Side-chain changes in an antibody Fv against YdfZ

The target was the bacterial selenium delivery protein YdfZ: MKIYDRNRNALTPGQRVMIAATGAVDFLKEAHTDNLTPYQAEHEKCVLLANSREQYAPIELIRLG

The starting Fv, numbered sequentially along each chain, was: VH: QVQLVQSGAEVKKPGASVKVSCKASGYTFTSYVIHWVRQAPGQGLEWIGYIQPKSGYTYYNQKFKNRVTMTRDTSTSTAYMELSRLRSEDTAVYYCARVKFDDSFYTSAFDIWGQGTTLTVSS VL: DIQMTQSPSSLSASVGDRVTITCKASQSLSYEGYNDLNWYQQKPGKAPKLLIYAASTLQSGVPSRFSGSGSGTDFTLTISPVQAEDFATYYCQQLLDFRGTFGAGTKLELK

Backbone model:
Amino acid sequence: MKIYDRNRNALTPGQRVMIAATGAVDFLKEAHTDNLTPYQAEHEKCVLLANSREQYAPIELIRLG
Amino acid sequence: QVQLVQSGAEVKKPGASVKVSCKASGYTFTSYVIHWVRQAPGQGLEWIGYIQPKSGYTYYNQKFKNRVTMTRDTSTSTAYMELSRLRSEDTAVYYCARVKFDDSFYTSAFDIWGQGTTLTVSS
Amino acid sequence: DIQMTQSPSSLSASVGDRVTITCKASQSLSYEGYNDLNWYQQKPGKAPKLLIYAASTLQSGVPSRFSGSGSGTDFTLTISPVQAEDFATYYCQQLLDFRGTFGAGTKLELK
């Protein structure tokens, strides 16, 4: 399933991203969207970043690059 | 036929841990998300968290995040929920449920439930 | 977080009656014209059973005397006519955010 950042840019593993709320920069590690609706795949905590222990929703991220 | 069969009732003392199993049959285990829900005596339904069996990815209700661990064994088509540091208020029936995704409506529902596992936590 | 308010908490009915149960979400459950709102029936000592999904779609094997309606934030389960086997507790659930918030339940009792 395709996932999108808050600006509707496509997200894939390895991409550089910014956490919108804090401005911190990281890399998208994994997206876990199996059996999620398109809404859930954008709004639920289904994303892991390389350097954070927190789980994020795609709409909390901004693609850089 | 599609079903989820849970492990039997448990009696535990405060401070102990419990691990409940949920065995799937009649469908491809790795193709459906499993949620866990509990129901205290005379109360409504409370969501605990979910596991995606293919990846092992989990997400927990923050109320339980530091005490719950959900795992699975894809070779036996079994999901597990472990709850630690048990308290008397953890006395409840614990259910696993399968999520059906409907790609015609882009909606989801718990279409198959396990029979429930009764946990009693008492001194 | 999405809150679900279900009413009434209980009601009494006779076989043959028409009953309605309501559910209100704290925010719209609509996505792409469909609502991620489910209804479950639970009898004592049993797991819940899915009755209706997507607000108004009847689950396979569920009698047509059950129907769901509503959109956005306001939803209704209707049972008409009530049968003896319908005395149970009913729960609405939103699953839009995939965290599965349930209403507090409505107990339908024999008058």

All structures and binding effects here were predicted by a model, and experiments might show otherwise.

1. The starting Fv served as the first working design, and the first variant changed Y to K at VH position 57, in CDR-H2. The tyrosine had rested against target H32, C46, L48 and Q55, with hydrogen bonds to Q55 and the K45 backbone. With lysine introduced, the predicted affinity fell. The variant could not be placed reliably on the target. A flexible, charged chain probably could not replace a ring that provided both broad packing and polar contacts.

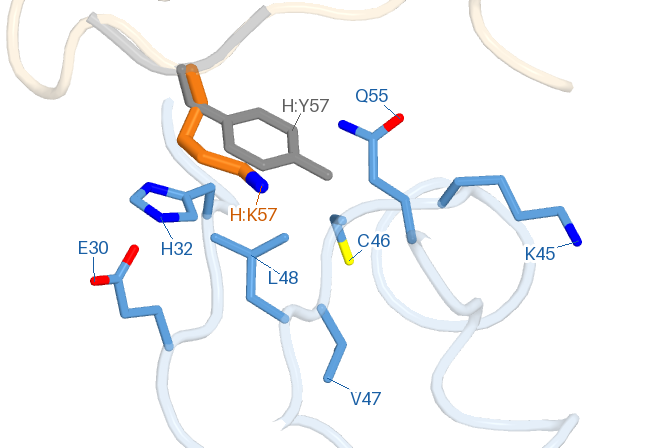
Y to K at VH 57, overlaid on the earlier pose, with the old side chain gray, the new one orange, and target residues including H32, K45, L48 and Q55 blue. Throughout, dashed lines are the polar contacts of just the one model drawn; only those that persist from model to model count as bonds in the text.

2. S was changed to R at VH position 108, in CDR-H3, where the serine had formed a hydrogen bond to target Q40. In the prediction, the change appeared detrimental to binding. No dependable structure emerged, but arginine may have been too large for the space beside Q40.

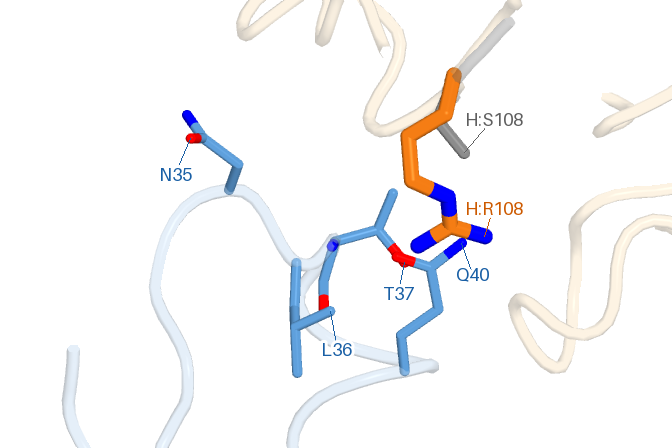
S to R at VH 108, overlaid on the earlier pose, with target N35, L36, T37 and Q40.

3. F was changed to S at VH position 101, in CDR-H3. The ring had lain along target N35, L36 and T37. With serine in place, binding was predicted to be reduced. The new contacts were uncertain, though a small polar side chain would presumably have left much of this target loop uncovered.

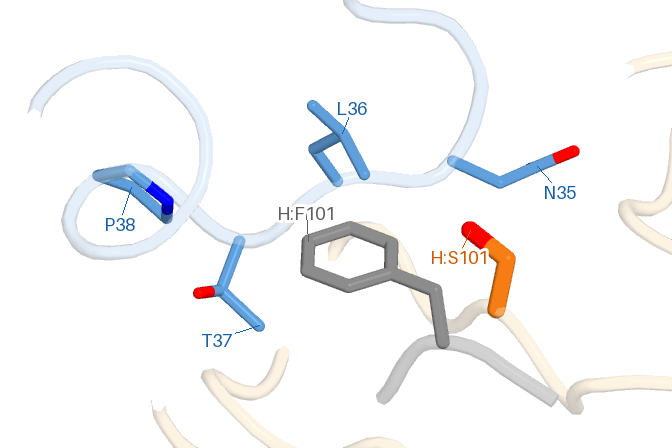
F to S at VH 101, overlaid on the earlier pose, with target N35 through P38.

4. This variant combined L to Q at VL position 96 with D to K at VL position 97, both in CDR-L3. The leucine had leaned on target Y39, and the aspartate had sat near the like charge of target E44. The computed result read as a probable loss in affinity. The model settled on no clear arrangement. Lost nonpolar packing may have outweighed any benefit of reversing the charge, or lysine may itself have fitted poorly; the pair did not separate these possibilities.

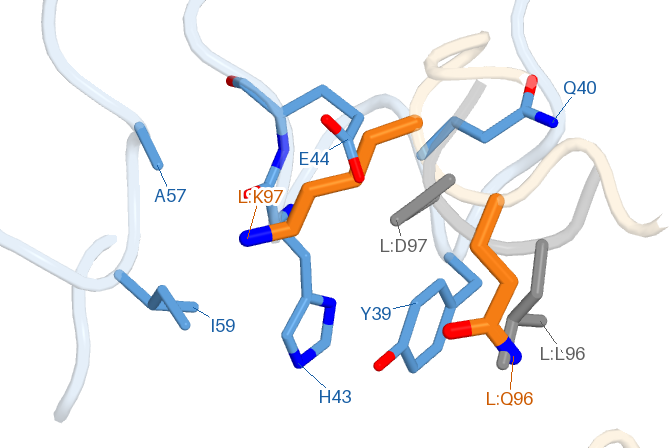
L to Q at VL 96 and D to K at VL 97, overlaid on the earlier pose, with target Y39, Q40, H43 and E44.

5. S was changed to L at VH position 108, again removing the hydroxyl that had bonded to target Q40. Of the working design and this variant, the better predicted binder was the working design. The leucine's contacts could not be assigned. Since a charged and a nonpolar replacement had both fared poorly, their shared bulk was the likelier cause.

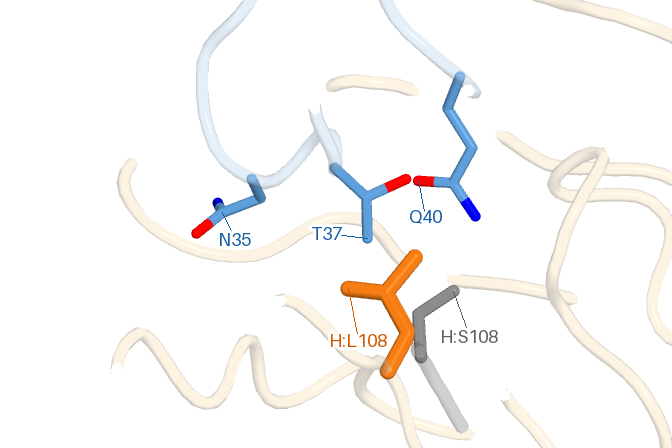
S to L at VH 108, with target N35, T37 and Q40.

6. Y was changed to M at VH position 106, in CDR-H3, where the ring had covered target P38 at the start of a helix. With methionine introduced, the modelled affinity held steady. Methionine lay against the same proline, suggesting that nonpolar surface sufficed here without an aromatic ring. The working design kept its tyrosine.

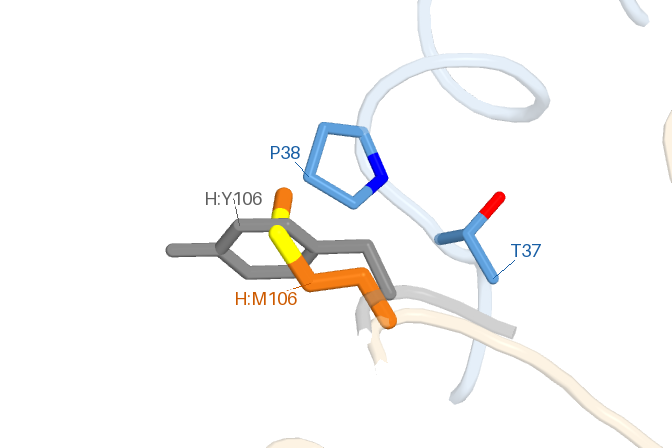
Y to M at VH 106, with target T37 and P38.

7. Q was changed to L at VH position 52, in CDR-H2. The glutamine had pressed against target H32 and hydrogen-bonded to its backbone. As modelled, the change appeared harmful to binding. The bound geometry remained unresolved, but leucine's inability to make that hydrogen bond offered a plausible explanation.

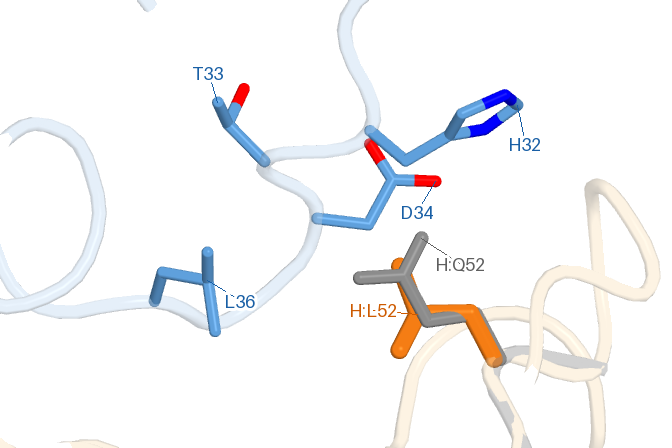
Q to L at VH 52, overlaid on the earlier pose, with target H32, T33, D34 and L36.

8. Y was changed to A at VL position 31, in CDR-L1, where the tyrosine had sat against P38 and Y39 of the target helix. With this change applied, binding was expected to weaken. No trustworthy placement was obtained. A methyl group probably could not reach the surface that the ring had covered.

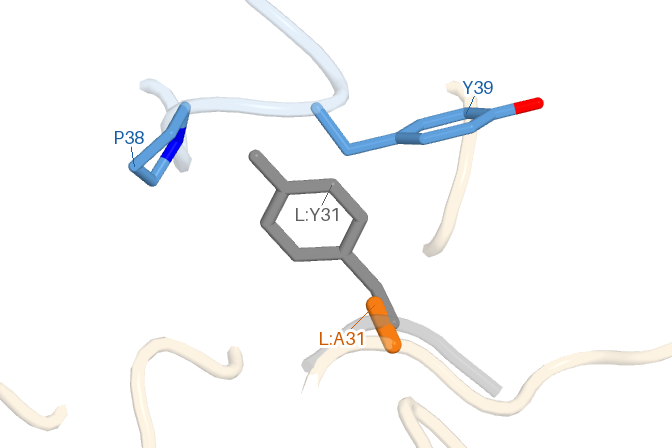
Y to A at VL 31, overlaid on the earlier pose, with target P38 and Y39.

9. L was changed to P at VL position 96, the residue that had leaned on target Y39. The prediction pointed to a probable loss in affinity and left the new contacts in doubt. Proline, with its short reach and constrained backbone, may have given up the packing or distorted CDR-L3.

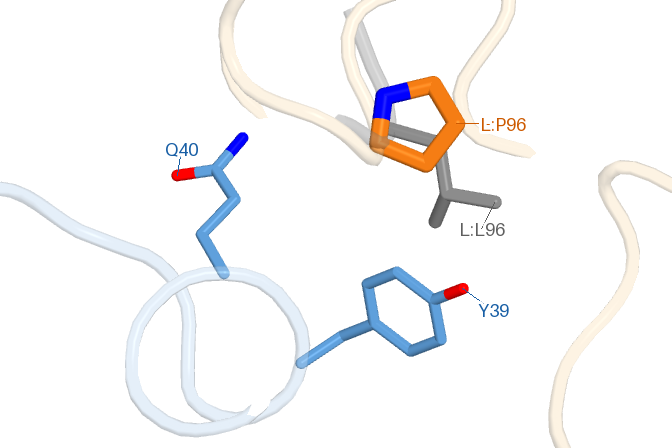
L to P at VL 96, overlaid on the earlier pose, with target Y39 and Q40.

10. L to I at VL position 96 was paired with F to Q at VL position 98. The leucine had contacted target Y39, while the phenylalanine had nestled among target L36, Q40 and E44. Between this variant and the working design, the model favored the working design. The variant's structure was uncertain. Losing the ring could have been costly, as could the different branching of isoleucine, and neither change was tested alone.

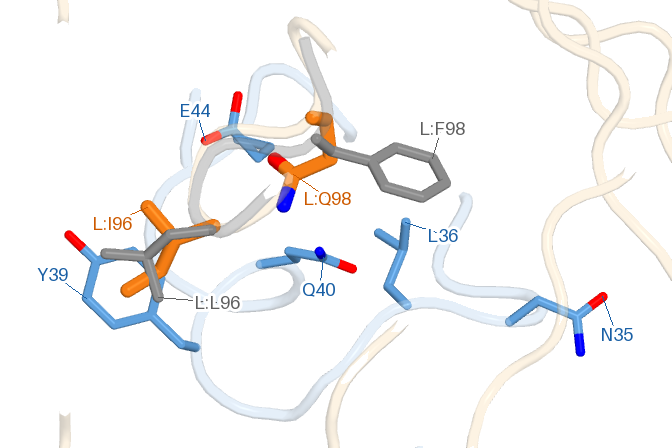
L to I at VL 96 and F to Q at VL 98, overlaid on the earlier pose, with target L36, Y39, Q40 and E44.

11. Q was changed to G at VH position 52, deleting the side chain that had touched target H32 and bonded to its backbone. With glycine introduced, the computed affinity fell. The model gave no reliable complex. Taken with the leucine variant, this suggested that the position needed a polar group long enough to reach the target backbone.

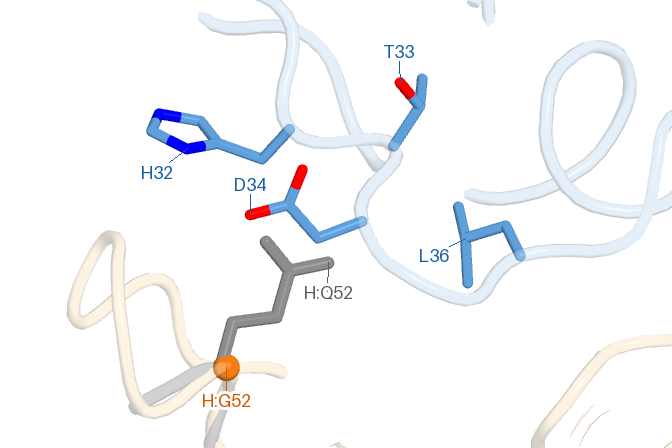
Q to G at VH 52, overlaid on the earlier pose, with target H32, T33, D34 and L36.

12. L was changed to F at VL position 96, opposite target Y39. The change appeared detrimental to predicted binding, and no contact between the two rings could be established. Every variant that replaced this leucine had lost ground, so its shape probably mattered as well as its nonpolar character. The working design was still the starting Fv.

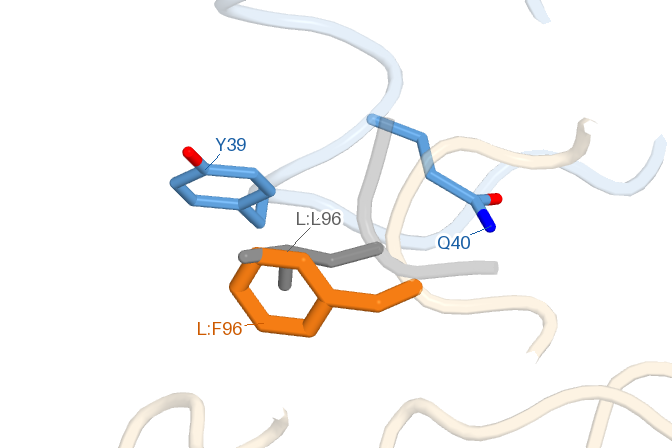
L to F at VL 96, with target Y39 and Q40.

13. V was changed to N at VH position 33, in CDR-H1, where the valine had rested against target N35. With asparagine in place, binding was predicted to be greatly enhanced. The new residue hydrogen-bonded to the backbone of target D34 and N35. Elsewhere, VH Y50 met target L36, VH Q52 met target D34, and VL Y31 gained a hydrogen bond to target E42, while VH S108 lost its bond to target Q40. The compact amide probably satisfied backbone groups that valine could only cover. This variant became the working design.

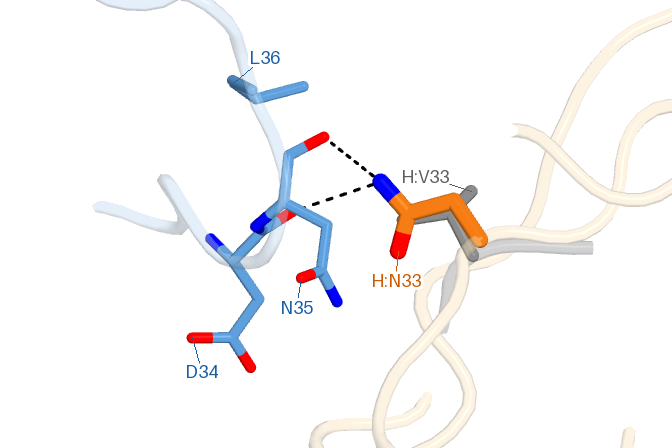
V to N at VH 33, with target D34, N35 and L36.

14. Y to H at VH position 32, in CDR-H1, was combined with F to I at VH position 101. The tyrosine had only grazed target N35, whereas the phenylalanine had lain along target N35, L36 and T37. The computed result read as a probable gain in affinity. The histidine remained peripheral, and the isoleucine packed against N35 and L36. These contacts did not explain the gain or assign it to either change, though isoleucine retained nonpolar bulk that serine had lacked. Both changes were carried forward.

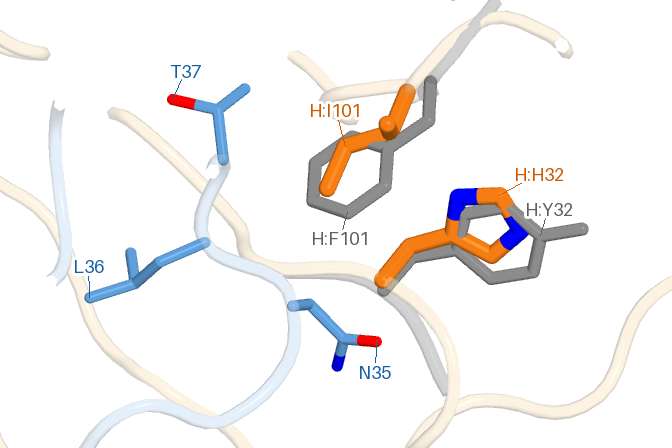
Y to H at VH 32 and F to I at VH 101, with target N35, L36 and T37.

15. T to N at VH position 30, in CDR-H1, accompanied S to N at VH position 55, in CDR-H2. The threonine had brushed target N35, and the serine had brushed target H32 and D34. Of the two designs, the better predicted binder was the working design, which was retained. In the variant, the VH N30 backbone bonded to target N35, and VH N55 to target H32. VH N33 and S108 gained hydrogen bonds to target N35 and Q40, respectively, and VH Y57 packed against target K45, but the VH S31 backbone lost its bond to target N35. The contacts, mostly gains, did not account for the decline.

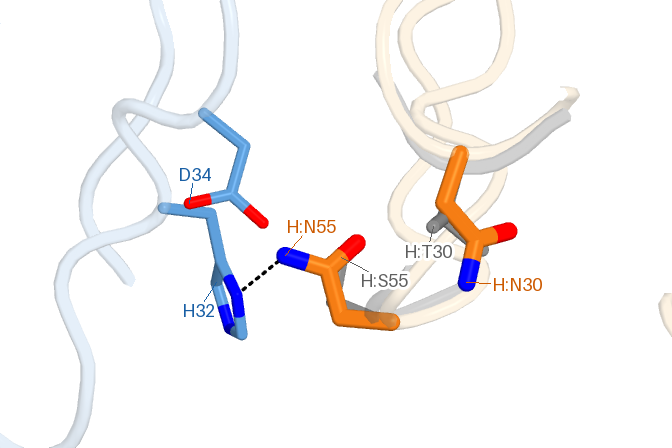
T to N at VH 30 and S to N at VH 55, with target H32 and D34.

16. D was changed to I at VL position 97, where the aspartate had pressed against target E44 despite their shared negative charge. With isoleucine introduced, the predicted affinity rose. It made only glancing contact with target Y39, H43 and E44, and VH S108 regained its hydrogen bond to target Q40. Relief of repulsion seemed a likelier cause than new packing. Variant 4 had also removed this acid, but had added a positive charge and sacrificed VL L96. The isoleucine joined the working design.

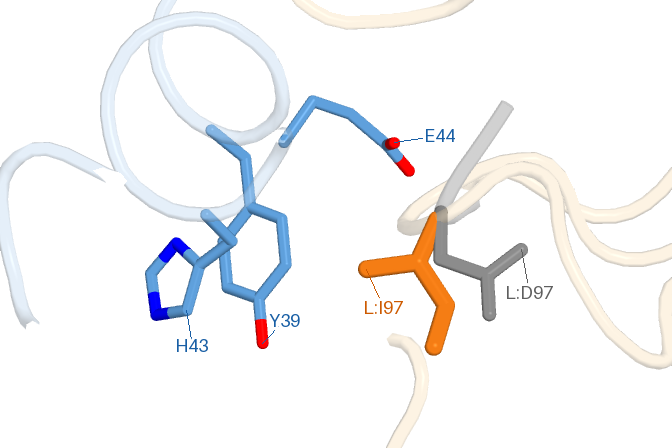
D to I at VL 97, with target Y39, H43 and E44.

17. S was changed to Q at VH position 55, where the serine had just reached target H32. With this change applied, binding was predicted to be maintained. The glutamine merely skimmed target H32 and D34, so its extra length apparently added little at this edge of the interface. The serine was kept.

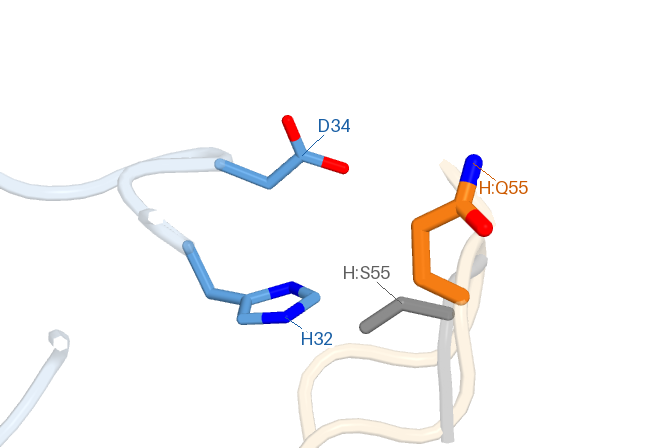
S to Q at VH 55, with target H32 and D34.

The best design overall was variant 16, which carried VH H32, N33 and I101 together with VL I97. Its interface was modelled with confidence, and it was predicted to bind far better than the starting Fv.

Its sequence was: VH: QVQLVQSGAEVKKPGASVKVSCKASGYTFTSHNIHWVRQAPGQGLEWIGYIQPKSGYTYYNQKFKNRVTMTRDTSTSTAYMELSRLRSEDTAVYYCARVKIDDSFYTSAFDIWGQGTTLTVSS VL: DIQMTQSPSSLSASVGDRVTITCKASQSLSYEGYNDLNWYQQKPGKAPKLLIYAASTLQSGVPSRFSGSGSGTDFTLTISPVQAEDFATYYCQQLLIFRGTFGAGTKLELK

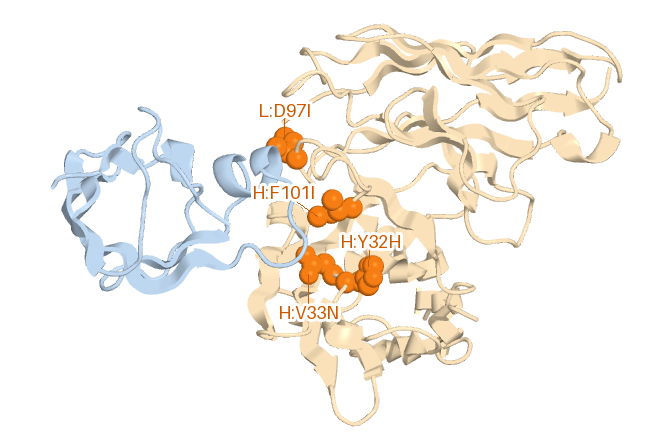
The final complex, with the target pale blue, the binder pale orange, and side chains that differ from the start shown as orange spheres.

Along the target loop from D34 to T37, the predictions favored a compact amide at VH 33 to bond with the backbone, the source of the largest gain, and nonpolar bulk at VH 101. Nearby, they favored glutamine at VH 52 for the backbone of target H32, and tyrosine at VH 57 across target H32, C46, L48 and Q55. VH T58 and Y59 also engaged target Q55, and framework residue VH K65 formed a salt bridge with target E54, although none of these binder positions was varied.

Around the target helix, the model preferred mostly nonpolar partners: tyrosine or methionine at VH 106 for P38, tyrosine at VL 31 for P38 and Y39, leucine at VL 96 for Y39, and probably phenylalanine at VL 98 for L36, Q40 and E44. Target Q40 was met by a small serine at VH 108 and by the VL L95 backbone, while an uncharged residue at VL 97 suited target E44. The predictions argued against an acid beside E44, bulk at VH 108, reshaping VL L96, and trading the main packing residues for small or polar ones. Extra hydrogen bonds at the rim did not by themselves ensure better predicted binding.